Client: My target is linear gramicidin synthase subunit B from Actinomycetes, possibly just one domain: MIRGPAWFRRRRLERELTEVWCAVLRRERIGRTDRFADLGGDSIAAVRIVNALADRLGTDLSVRVLLETQTVAGMAERVLAPGDGEAGP

My starting nanobody is: QVQLVESGGGSVQAGGSLRLSCAASGSISDDYSMAWFRQAPGKGREGVAVIQYVPKYADAVKGRFTISQDNAKNTLYLQMNSLKPEDTAMYYCAAKEGPSNWKLLFQASGMDYWGQGTQVTVSS

How does it sit?

Consultant: Every structure and binding outcome here is predicted, and none is measured. Numbering runs sequentially along each chain.

In CDR1, Asp31 forms a salt bridge with target Arg12. In CDR2, Tyr53 lies against the target's Arg9, Leu13, Glu16 and Leu57, hydrogen-bonding to Arg12 and Glu16, while Val54 touches target Thr59. CDR2's Lys56 and CDR3's Asn101 and Trp102 meet the target's backbone from Ala54 to Gly58, where a helix ends in a loop.

Client: Tell me plainly whether Gln52 to Trp, Val54 to Asn and Trp102 to Val together help or harm binding.

Consultant: They harm predicted binding severely. No reliable pose emerges, so the original contacts with target Arg9, Thr59 and the helix end are all in doubt. No single replacement can be blamed.

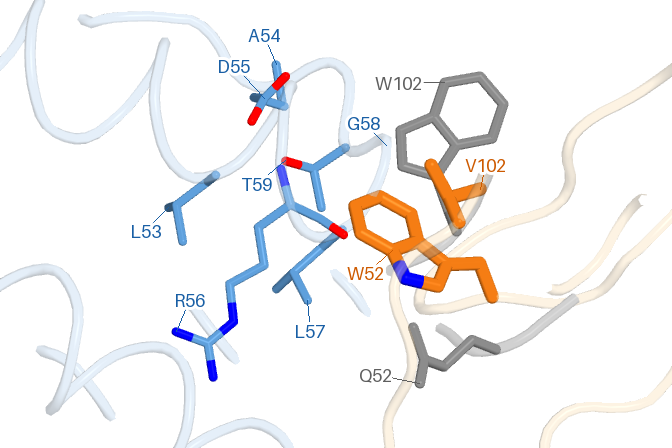
Trp102 to Val and Gln52 to Trp, overlaid on the earlier pose near target Ala54 to Thr59, with old side chains gray, new ones orange and target residues blue. Each close-up shows one of several predicted models, with close polar atoms joined by dashes; some don't hold up in repeat predictions, and the text doesn't count them.

Client: Does Tyr53 to Val push affinity up or down?

Consultant: Down, in the prediction. Valine still touches target Leu13, but lacks tyrosine's broad ring and hydroxyl, and the hydrogen bonds to Arg12 and Glu16 disappear. The binder shifts, and new salt bridges from CDR1 apparently cannot compensate.

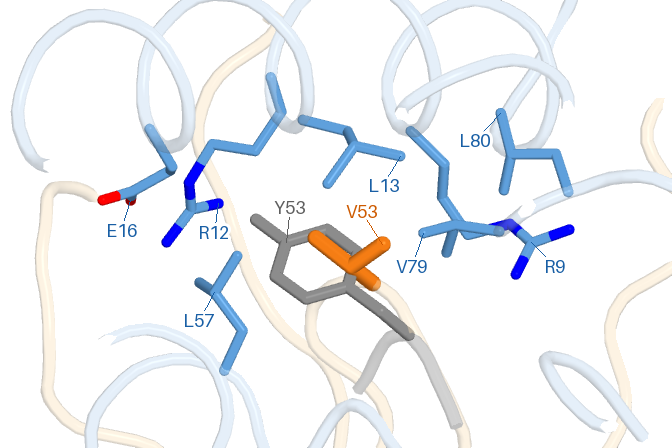
Tyr53 to Val beside target Arg12, Leu13 and Glu16.

Client: Does a variant with Asp31 to Tyr, Lys56 to His and Asn101 to Asp outperform the current lead?

Consultant: No, it is predicted to underperform badly. The salt bridge to target Arg12 goes, as do the replaced residues' hydrogen bonds to target Gly58 and Asp55. The pose moves, and Trp102 loses its hydrogen bonds too.

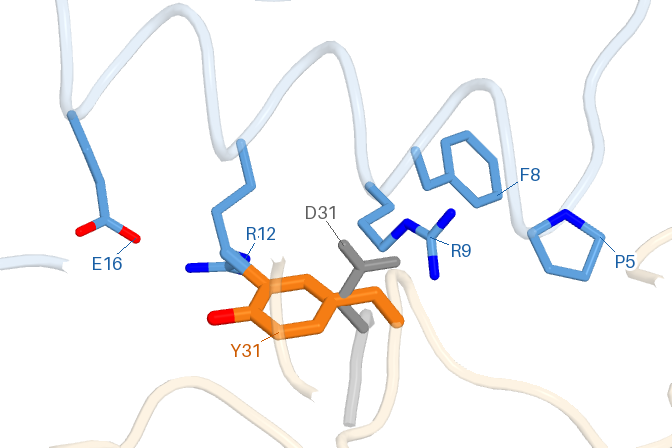
Asp31 to Tyr near target Phe8, Arg9 and Arg12.

Client: Could Tyr32 to Asp, Lys56 to Ser and Pro99 to Trp boost binding?

Consultant: No, predicted binding falls sharply, with no dependable pose. Tyr32 and Pro99 only graze the target, so shortening Lys56, which bonds to target Gly58, is a suspect, though this trial cannot isolate it.

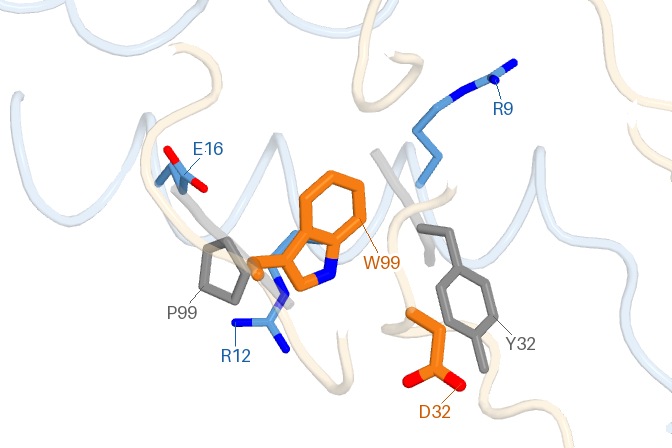
Pro99 to Trp and Tyr32 to Asp near target Arg12 and Glu16.

Client: Can I order Trp102 to His without worrying about losing binding?

Consultant: No, expect a large drop. Histidine still rests on target Leu57 and Gly58, but the hydrogen bonds to Ala54, Asp55 and Arg56 vanish. The larger indole probably provides a reach and fit that histidine cannot.

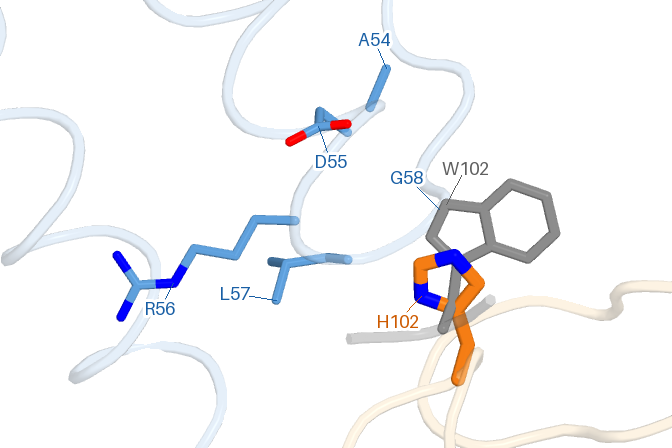
Trp102 to His beside target Ala54 to Gly58.

Client: Does Tyr32 to Trp help or harm?

Consultant: Neither, really, in the model. Tyrosine only brushes target Arg12 and tryptophan makes no consistent contact, so there seems little to lose. The starting design remains the current lead.

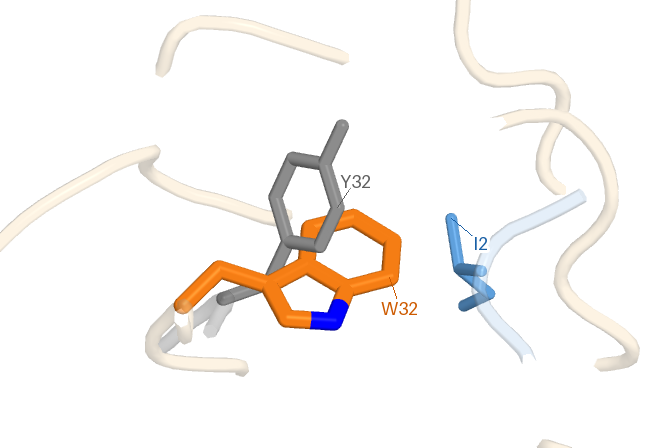
Tyr32 to Trp with target Ile2.

Client: I'd welcome your opinion on which way Tyr53 to Gln moves affinity.

Consultant: Far down, as predicted, and the pose becomes uncertain. Glutamine can hydrogen-bond, but presumably cannot replace an aromatic ring against target Leu13 and Leu57.

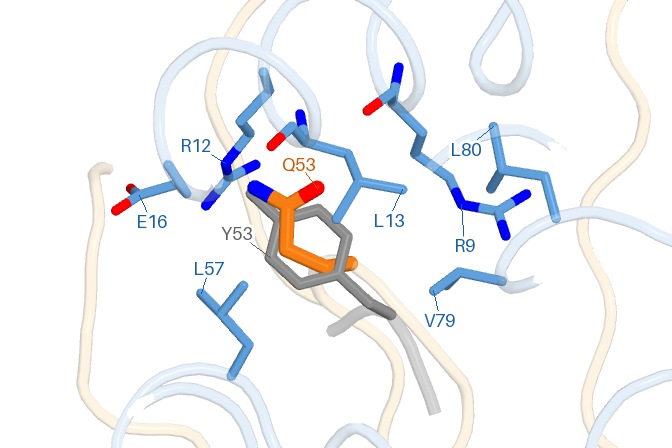
Tyr53 to Gln near target Leu13, Glu16 and Leu57.

Client: Do Ser33 to Leu, Gln52 to Gly and Gly98 to Leu beat the current lead?

Consultant: No, they are predicted to underperform. Leu98 gains contact with target Arg12 and Glu16, but Leu33 finds no stable partner, position 52 loses its backbone hydrogen bond to target Arg9, and Trp102 loses its bond to target Asp55. The added packing seems insufficient.

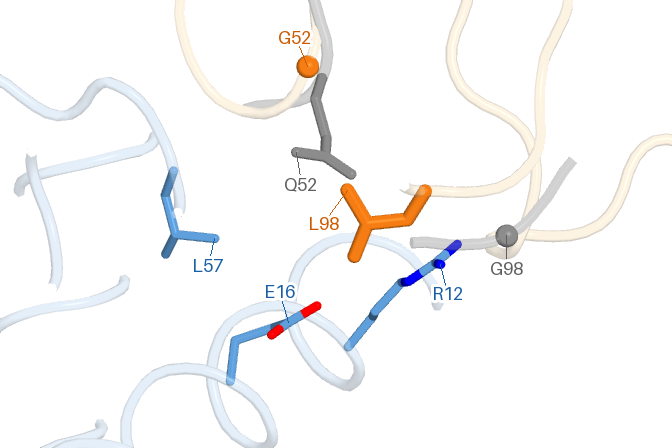
Gln52 to Gly and Gly98 to Leu near target Arg12 and Glu16.

Client: Could Ser33 to Pro, Gln52 to Asn and Asn101 to Arg strengthen binding?

Consultant: Yes, the prediction improves, and this becomes the current lead. Asn52 hydrogen-bonds to target Arg12, whereas Gln52 bonded through its backbone to Arg9. Arg101 swaps a hydrogen bond to target Asp55's backbone for a salt bridge with its acidic side chain. Pro33, like serine, hardly touches the target. The new polar pairings plausibly help, but the credit belongs to the set.

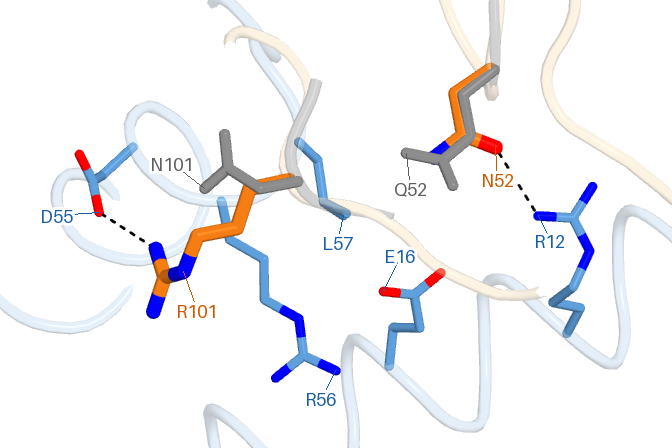
Gln52 to Asn and Asn101 to Arg near target Arg12 and Asp55.

Client: Can I safely order Tyr57 to Lys, Arg101 to Met and Trp102 to Tyr?

Consultant: No, predicted binding drops steeply. Uncharged Met101 leans on target Arg56 and gives up the Asp55 salt bridge. Tyr102 keeps the packing and the backbone pairing with Arg56, but loses the bonds to Ala54 and Asp55. Either loss could matter. Binder position 57 has no lasting contact before or after.

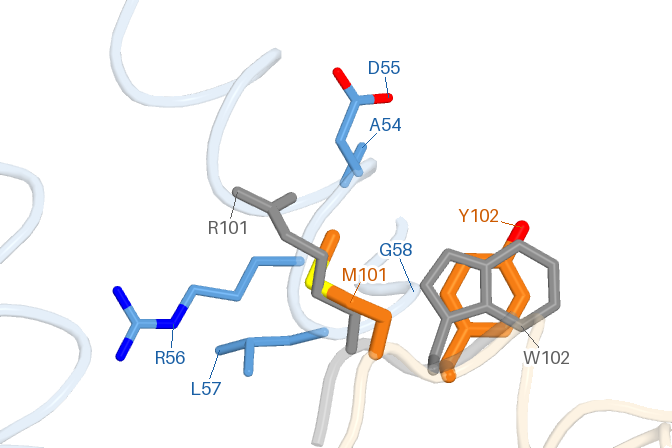
Trp102 to Tyr and Arg101 to Met beside target Ala54 to Gly58.

Client: Plainly, does Trp102 to Gly help or harm?

Consultant: It harms greatly in the prediction, leaving no trustworthy pose. Glycine offers no side chain to cover target Leu57 and Gly58, and may also loosen CDR3.

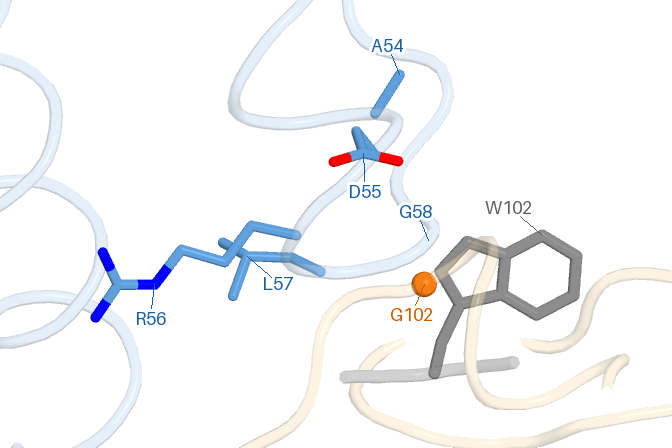
Trp102 to Gly near target Arg56, Leu57 and Gly58.

Client: Would Asp31 to Lys send affinity up or down?

Consultant: Up, by prediction, making this the current lead. By this point Asp31 holds target Arg12 through its backbone rather than a salt bridge. Lysine keeps that bond and lies against target Phe8, probably helped by its long hydrocarbon stem. Nearby, Ser27 also reaches Phe8, and Asp30 trades target Pro5 for contacts with Ala6 and Trp7's backbone.

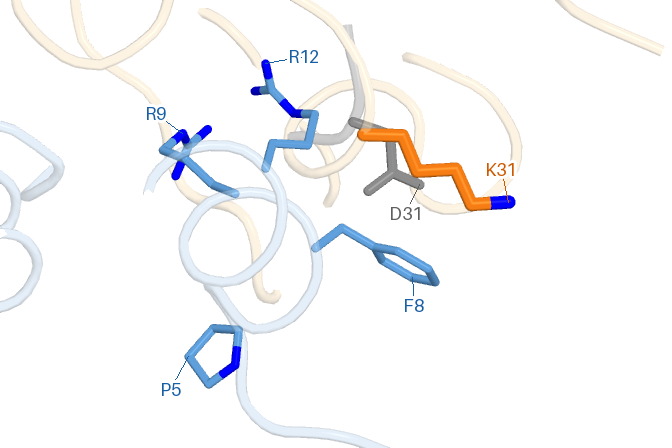
Asp31 to Lys near target Phe8 and Arg12.

Client: Does Tyr53 to Val, on this background, outperform the current lead?

Consultant: No, it falls far behind in predicted binding, without a credible pose. Tyr53 here also reaches target Leu80 and bonds to Leu13's backbone, so even the stronger design seems to depend on it.

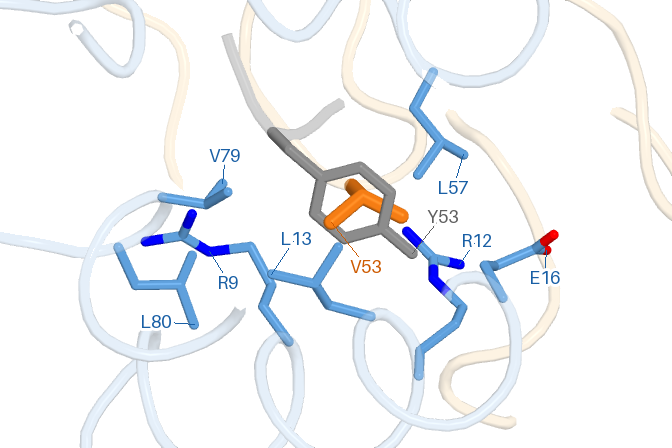
Tyr53 to Val near target Leu13, Glu16 and Leu80.

Client: Could Asp30 to Leu, Tyr32 to Gly and Tyr53 to Val boost binding?

Consultant: No, a large loss is predicted, and the pose is unresolved. Leucine cannot reproduce Asp30's side-chain hydrogen bonds to the target backbone from Trp7 to Arg9. However, Val53 alone does comparable damage, so the other replacements' effects are hidden.

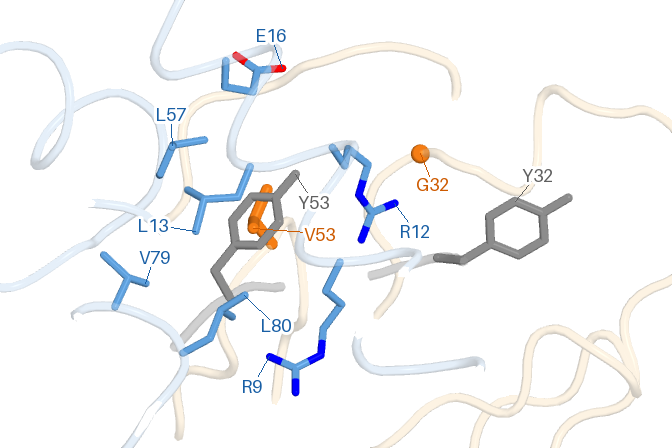
Tyr53 to Val and Tyr32 to Gly near target Arg9, Arg12 and Leu13.

Client: Can I order Lys56 to Thr without risking binding?

Consultant: No, expect a steep decline. Lysine rests on target Gly58 and hydrogen-bonds to its backbone, while threonine scarcely reaches it, which suggests length matters. Tyr53 and Ser27 also lose contacts, despite small gains at target Arg12.

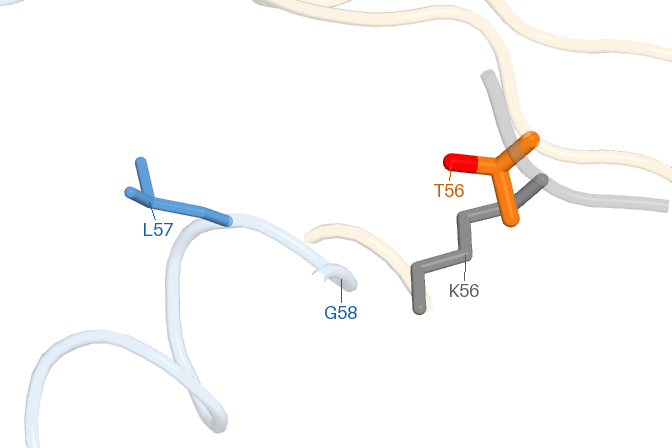
Lys56 to Thr beside target Leu57 and Gly58.

Client: Do Tyr53 to Val, Lys56 to Arg and Ser100 to Thr help or harm?

Consultant: They harm predicted binding heavily, and no convincing pose forms. Ser100 only skims target Arg56. Losing Tyr53 could explain everything, so whether arginine can stand in for Lys56 stays open.

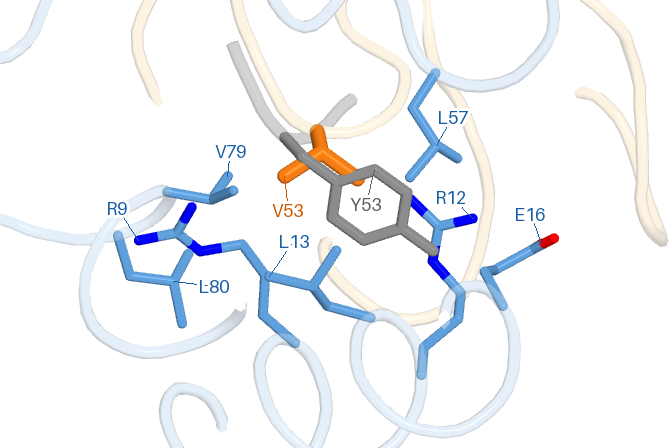
Tyr53 to Val near target Arg12, Glu16 and Leu57.

Client: What is your opinion of Pro99 to Lys: affinity up or down?

Consultant: Neither direction, the prediction suggests. Proline just grazes target Glu16, while lysine presses against it and forms a salt bridge with Glu19. It also approaches the target's positive Arg56, which may cancel the gain. Pro99 stays.

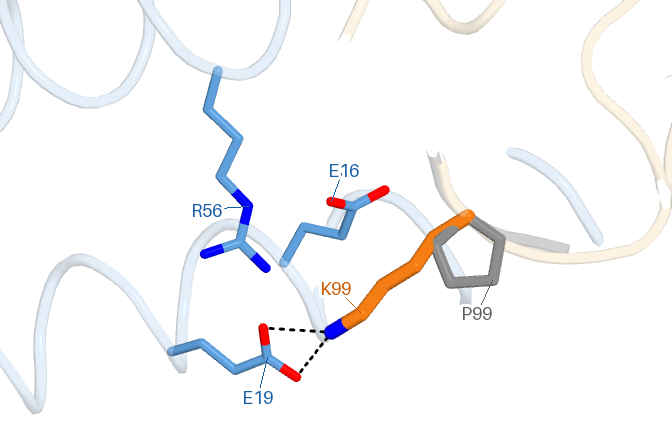
Pro99 to Lys near target Glu16, Glu19 and Arg56.

Client: Which design comes out best?

Consultant: The one carrying Asp31 to Lys, Ser33 to Pro, Gln52 to Asn and Asn101 to Arg. Its interface is confidently modelled, and its predicted binding is far better than the start's: QVQLVESGGGSVQAGGSLRLSCAASGSISDKYPMAWFRQAPGKGREGVAVINYVPKYADAVKGRFTISQDNAKNTLYLQMNSLKPEDTAMYYCAAKEGPSRWKLLFQASGMDYWGQGTQVTVSS

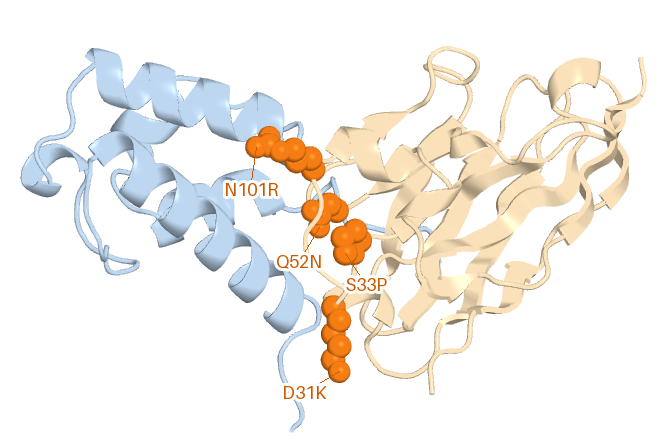
The final complex, with the target pale blue, the binder pale orange and side chains that differ from the start as orange spheres.

Client: What does this target want from a binder?

Consultant: The predictions favor tyrosine at binder position 53, packing against target Leu13 and Leu57 while hydrogen-bonding to Arg12 and Glu16. They favor tryptophan at 102 and lysine at 56 for the exposed backbone around target Gly58, and lysine at 31 against target Phe8.

Arg101, pairing with target Asp55, and Asn52, bonding to target Arg12, are favored as a set with Pro33. Asp30 holds the target backbone from Trp7 to Arg9, though it is never tested alone.

Avoid smaller side chains at 53, 56 and 102, even another ring at 102. Extra bulk at 32 or a positive charge at 99 brings no predicted gain.